Our target is HpaR, the homoprotocatechuate degradation operon regulator from Alphaproteobacteria: MDDSKQDSLITLFKTKKSLTIALLKARESLMQSFRPMLAKHNFTEQQFRVLRVLGEKGPCDAGELAHEACILSPSLSRIINTLCKNQFIEKKTDDHDKRKIILRISNVGHKRLEEIKPEYVAILNNIQKRYGEEKLTKLLETLSDISSLNNRQIN

We started from this 90-residue minibinder: SRREEEKKEVEVEYRELKAKMETLEGMPPGEEAFANLAAEVLPAARELEAMFNILNKDAPGPDLDELGEQVQSLVGKAKRVYRESEAANQ

The predicted pose of the binder on its target:
Amino acid sequence: MDDSKQDSLITLFKTKKSLTIALLKARESLMQSFRPMLAKHNFTEQQFRVLRVLGEKGPCDAGELAHEACILSPSLSRIINTLCKNQFIEKKTDDHDKRKIILRISNVGHKRLEEIKPEYVAILNNIQKRYGEEKLTKLLETLSDISSLNNRQIN
Amino acid sequence: SRREEEKKEVEVEYRELKAKMETLEGMPPGEEAFANLAAEVLPAARELEAMFNILNKDAPGPDLDELGEQVQSLVGKAKRVYRESEAANQ
Repeated sequence: MDDSKQDSLITLFKTKKSLTIALLKARESLMQSFRPMLAKHNFTEQQFRVLRVLGEKGPCDAGELAHEACILSPSLSRIINTLCKNQFIEKKTDDHDKRKIILRISNVGHKRLEEIKPEYVAILNNIQKRYGEEKLTKLLETLSDISSLNNRQIN
Repeated sequence: SRREEEKKEVEVEYRELKAKMETLEGMPPGEEAFANLAAEVLPAARELEAMFNILNKDAPGPDLDELGEQVQSLVGKAKRVYRESEAANQ
């Protein structure tokens, strides 16, 4: 590794220019726009993410849900229990493996997502107007590429 | 009951997050590890706050007063530590 490439790597590890810290801070800033809307509808951020994943991707097990919703296992267990008690999602034993629990959104959960959708979209439109559609499209492309990086390097 | 189970869930999340905050309080603020943990703790504190607010709205009572103060104190600390990590890295 030459000196120029080594200096670039050192710069990336400084917190001021750390990529991973920048992503965490950007996410927190972005979520500030959504939290009041979620609070109005009595959802935490993580509860809503679980509901959306099940509504958009269909039934799945807890491991798949944890991955898709980006939620750590201890928190996910509590969220599943709450959403079940509030009748937004349902548990079903897998037909092929009785030890495996399949989670799915209920009709009440679907209806609730449809009620929230216009407000959620309005917030997204505001963000797009503020930052520009082209900027956000390029950002999403870059984030998608970063998200797939480990798959190429692991295998 | 549902209310008591929800209150216990808030209490559990509070204790777990308080332990992470104690770890932060023992760390030098200018280091990357401090900034990483501070940026992790703030969204967790916001989640905890949302959990408490839902409980308090749905099933209010004076038995929630102390827990509410604890949650708000922790959220305030998480916000302060997050801002300290930004200042140290400016």

The site had three main parts. One target helix presented Ile21 and Leu24 beside the charged Lys25 and Glu28. A loop from Asn42 to Thr44 led into a helix bearing Gln46, and another stretch offered Arg78 and Lys85. Nothing here was measured in a lab: every structure and every outcome came from computation.

## Trial 1: E47Y and I54Q

The binder's Glu47 hydrogen-bonded to the target's Thr44 and the backbone of Glu45 and Gln46, while its Ile54 rested on target Asn42 and Phe43. Placed in the starting design, E47Y and I54Q shifted predicted binding very unfavorably. No reliable pose emerged, and either edit could have been responsible.

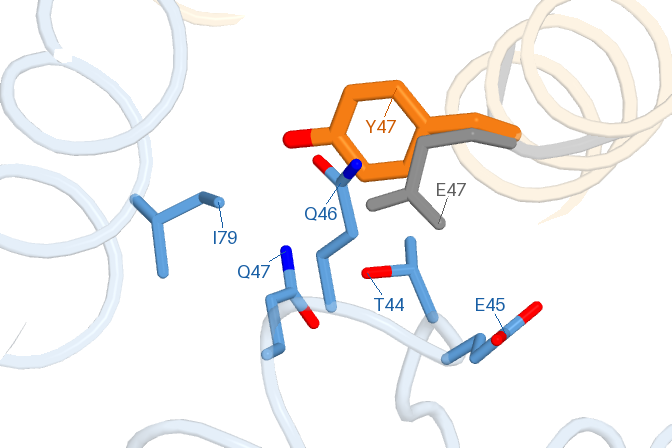
E47Y is overlaid on the earlier pose near target Thr44 and Gln46, with the old side chain gray, the new one orange and target residues blue. In every panel, a dashed line is a polar contact in that particular model; the discussion ignores those that don't recur across predictions.

## Trial 2: R2W and V12Y

Binder Arg2 hydrogen-bonded to target Asn86 and the Lys85 backbone, and Val12 grazed target Arg78. With R2W and V12Y, the binder likely ranked alongside the start, which we kept. Trp2 lay against target Lys85, perhaps trading hydrogen bonds for packing, and Tyr12 found no lasting partner.

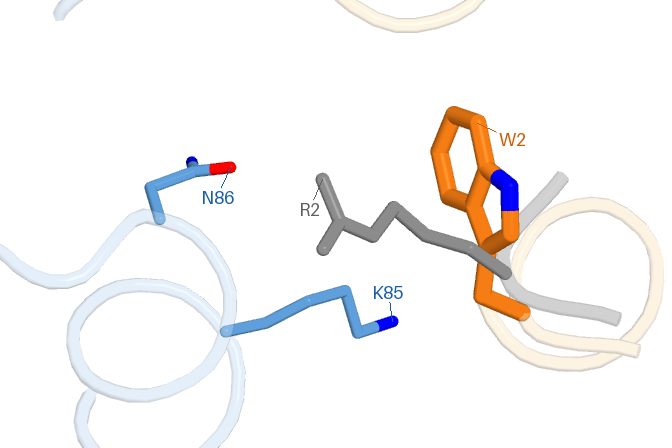
R2W is shown with target Lys85 and Asn86.

## Trial 3: E32G and E47K

E32G removed a side chain touching target Thr15, and E47K reversed the charge facing target Thr44 and Gln46. The computed call on binding was strongly unfavorable, with no dependable pose. Lysine cannot accept hydrogen bonds as glutamate does, though glycine may also have loosened the binder's second helix.

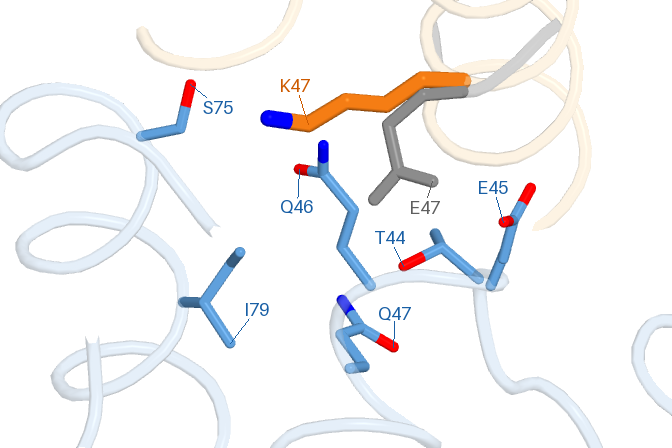
E47K is overlaid on the earlier pose near target Thr44, Glu45 and Gln46.

## Trial 4: D58Q and S85Y

Binder Asp58 and Ser85 only brushed target Asn42 and Lys25, respectively. The D58Q and S85Y variant was predicted to bind more avidly than the start, and became the best design so far. Gln58 settled against target Asn42, and Tyr85 against target Ile21. Longer side chains plausibly closed gaps, but we cannot divide the credit.

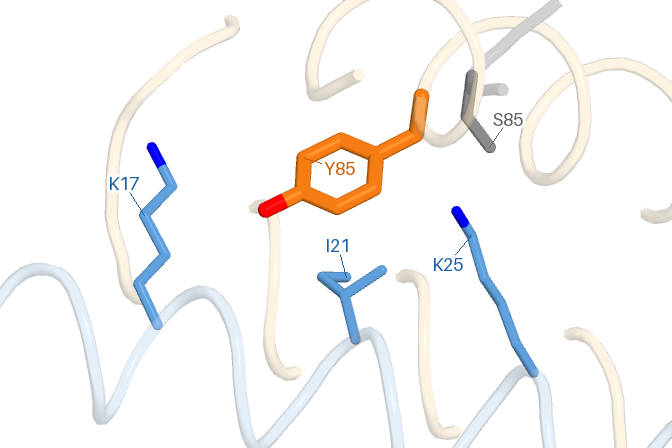
S85Y is shown with target Lys17, Ile21 and Lys25.

## Trial 5: A39M and Y85A

The binder's Ala39 scarcely reached target Leu24, while its Tyr85 covered target Ile21. A39M and Y85A left predicted binding where it was and were not kept. Met39 contacted target Thr20 and Leu24, whereas Ala85 had no steady contact, so a gain in packing may have offset a loss.

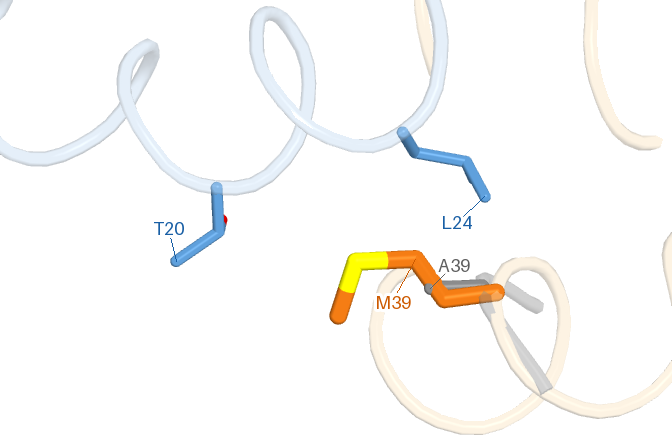
A39M is shown with target Thr20 and Leu24.

## Trial 6: E9D and E86D

Binder Glu9 hydrogen-bonded to target Thr82, and Glu86 met target Lys25 through packing and a salt bridge. With E9D and E86D, the binder likely ranked above the best design so far, and both edits went forward. Asp9 lay against target Arg78, and Asp86 kept the bridge. An acid beside that arginine may have helped, though neither edit was tested alone.

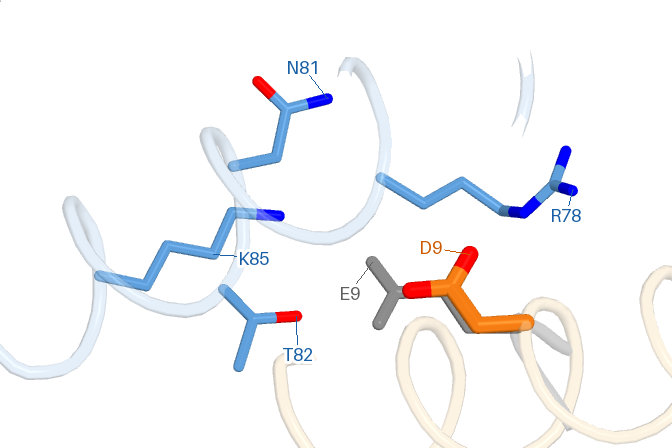
E9D is shown with target Arg78 and Thr82.

## Trial 7: I54P and K57M

Binder Ile54 sat on the target's loop, and Lys57 hydrogen-bonded to the target's Asn42 and Ala39 backbone. For I54P and K57M, the predicted effect on binding was strongly unfavorable, and the binder could not be placed with confidence. Proline probably disrupted the second helix, and methionine cannot donate lysine's hydrogen bonds.

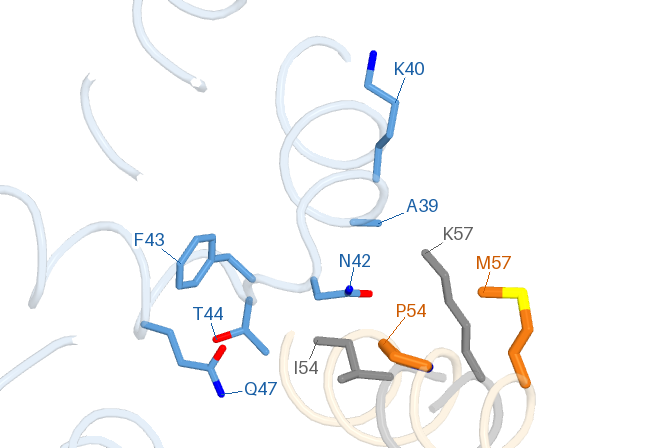
I54P and K57M are shown with target Ala39, Asn42 and Phe43.

## Trial 8: R2V and L42I

Binder Arg2 hydrogen-bonded to target Asn86, and Leu42 leaned on target Glu28. The R2V and L42I variant was expected to bind about as well as the best design so far, and was set aside. Val2 lost touch with the target, while Ile42 met target Leu24. The hydrogen bond was apparently dispensable, or new packing compensated.

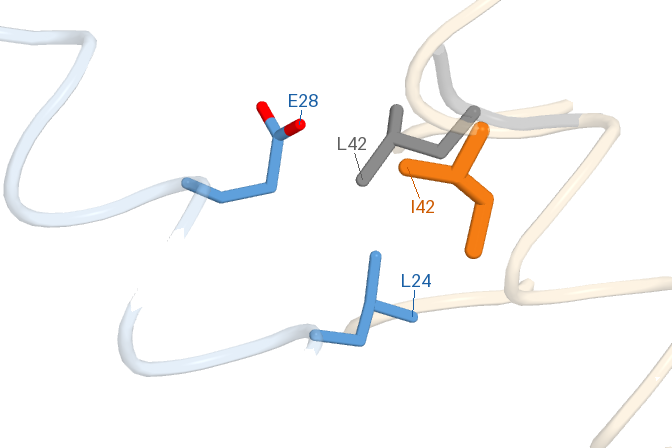
L42I is shown with target Leu24 and Glu28.

## Trial 9: E47T and D86Q

Binder Glu47 held target Thr44 and Gln46, and Asp86 paired with target Lys25. E47T and D86Q shifted predicted binding sharply for the worse, leaving no trustworthy pose. Both charges were gone, and threonine was probably too short to replace glutamate's hydrogen bonds.

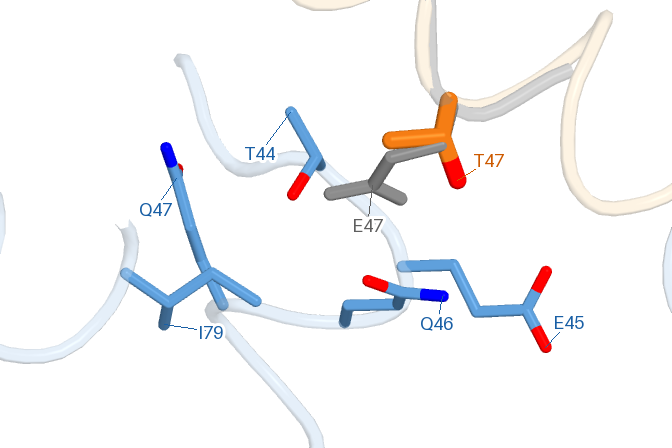
E47T is overlaid on the earlier pose near target Thr44 and Gln46.

## Trial 10: E47Q and K57D

E47Q neutralized the side chain bonded to target Thr44 and Gln46, and K57D reversed the charge beside target Ala39 and Asn42. With these edits, the binder likely ranked far below the best design so far. Its pose was uncertain. Glutamine nearly matches glutamate's shape, which suggests that charge mattered, although Asp57 could also explain the loss.

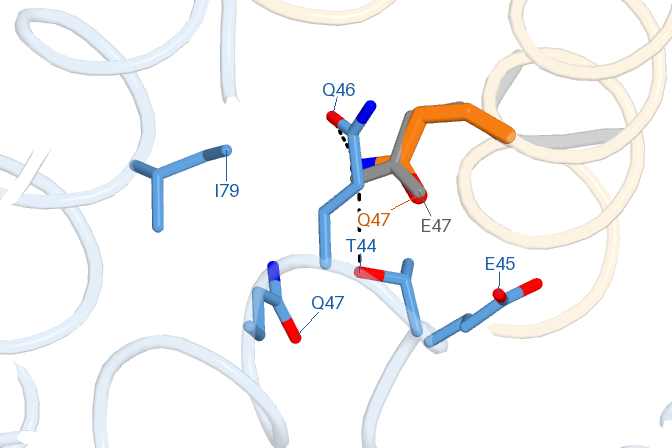
E47Q is shown with target Thr44, Glu45 and Gln46.

## Trial 11: V12I and M51S

Binder Val12 rested against target Arg78, and Met51 skimmed target Thr44. The computed call for V12I and M51S was neutral, and neither was retained. Ile12 and Ser51 touched those same partners only lightly, suggesting that neither position bore much load.

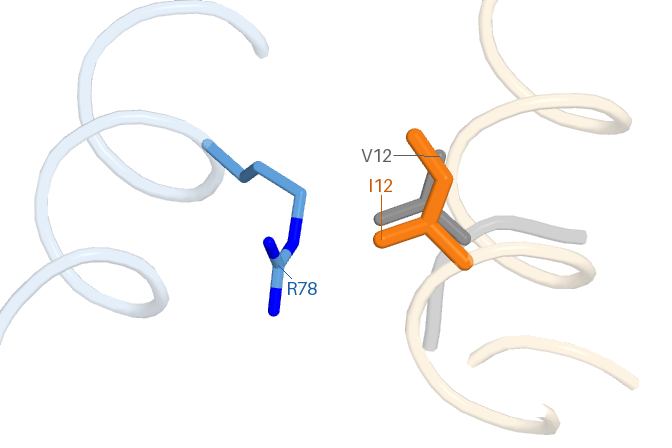
V12I is shown with target Arg78.

## Trial 12: A38L and D86E

Binder Ala38 had no regular target contact, and Asp86 formed a salt bridge with target Lys25. The A38L and D86E variant was predicted to bind more avidly than the best design so far, and replaced it. Leu38 reached target Ile21, while the restored Glu86 added packing to its bridge. Covering more hydrophobic surface is a plausible reason, but the two edits were not separated.

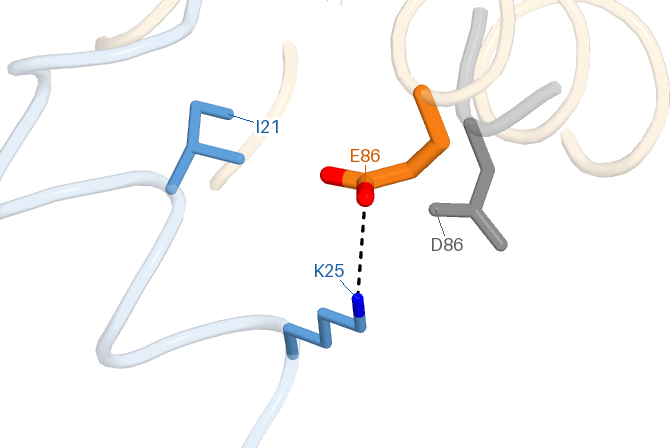
D86E is shown with target Ile21 and Lys25.

## Trial 13: E6L and E13T

Binder Glu6 grazed target Asn86, while Glu13 hydrogen-bonded to target Ser75 and paired with Arg78. E6L and E13T left predicted binding about unchanged and were not carried forward. Leu6 and Thr13 just brushed target Thr82 and Arg78, respectively. The binder's other acids near Arg78 may have cushioned the lost salt bridge.

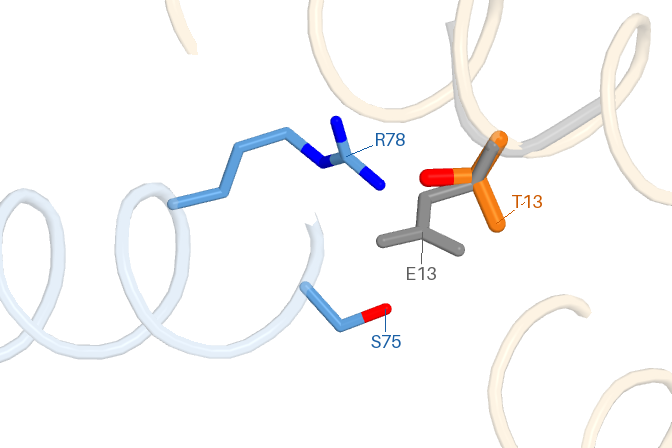
E13T is shown with target Ser75 and Arg78.

## Trial 14: E13D and L42K

Binder Glu13 again engaged target Ser75 and Arg78, and Leu42 lay across target Leu24 and Glu28. With E13D and L42K, the binder likely ranked below the best design so far. Asp13 kept the salt bridge but lost the hydrogen bond, while Lys42 touched target Leu24 and paired with Glu28. Since the previous trial tolerated losing Glu13, the likelier cost was placing a charge against hydrophobic Leu24.

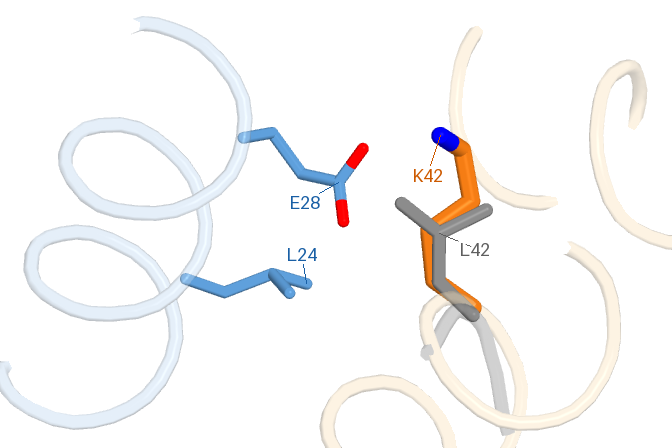
L42K is shown with target Leu24 and Glu28.

## Trial 15: R2F and E40Q

Binder Arg2 hydrogen-bonded to the target's Lys85 backbone, and Glu40 had no steady partner. The R2F and E40Q variant was expected to bind about as well as the best design so far, which stayed in place. Phe2 lay on target Lys85 and Asn86, and Gln40 remained uninvolved, consistent with two tolerant positions.

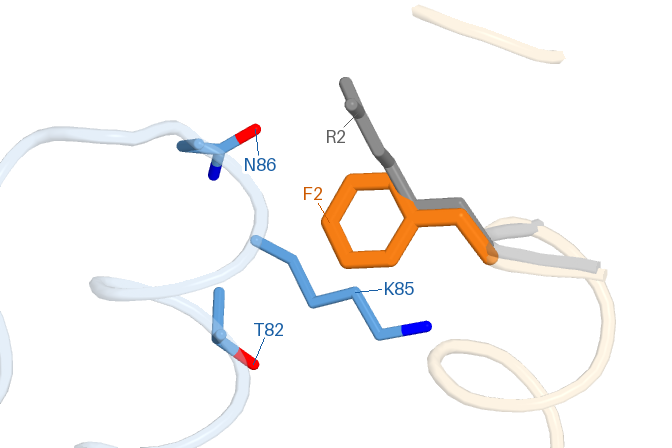
R2F is shown with target Thr82, Lys85 and Asn86.

## Trial 16: E47L and N89F

Binder Glu47 hydrogen-bonded to target Thr44 and Gln46, while Asn89 hardly reached target Lys16. For E47L and N89F, the computed call was strongly unfavorable, and no reliable pose remained. Leucine presumably left the target's polar groups unsatisfied, although the bulky phenylalanine may have contributed.

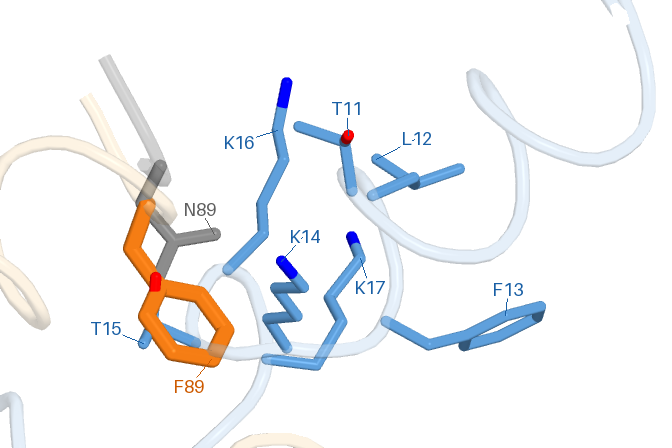
N89F is overlaid on the earlier pose near target Thr15 and Lys16.

## The design and its target

The overall best came from trial 12, carried E9D, A38L, D58Q and S85Y, and ranked far above the start in predicted binding: SRREEEKKDVEVEYRELKAKMETLEGMPPGEEAFANLLAEVLPAARELEAMFNILNKQAPGPDLDELGEQVQSLVGKAKRVYREYEAANQ

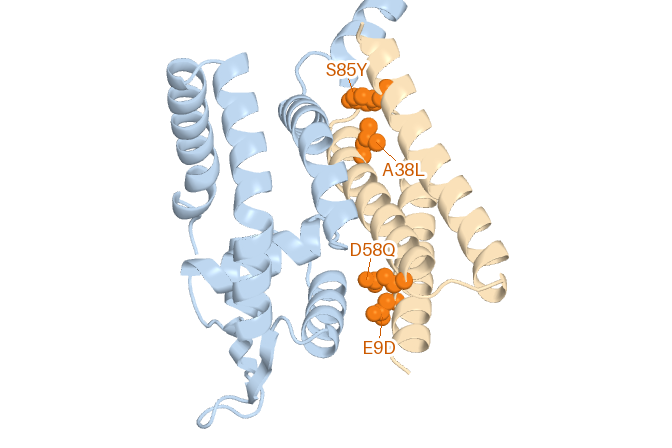
The final complex shows the target in pale blue, the binder in pale orange and side chains that differ from the start as orange spheres.

So what does this target want? The predictions favor glutamate at binder position 47, facing target Thr44 and the Gln46 backbone, probably because a carboxylate suits the exposed amides at the start of a helix. Every variant replacing it fared far worse, though each carried a second edit. Along the target's loop, the favored design kept hydrophobic Ile54, hydrogen-bonding Lys57 and the longer Gln58.

They also favor covering target Ile21 and Leu24 with nonpolar or aromatic side chains, here binder Leu38, Leu42, Tyr82 and Tyr85. Complementary charges completed the interface: binder Arg46 with target Glu28, binder Glu86 with target Lys25, and first-helix acids near target Arg78. Binder positions 2 and 12 tolerated varied side chains. The predictions argue against replacing Glu47, putting proline at 54 while removing Lys57, or, more tentatively, charging position 42.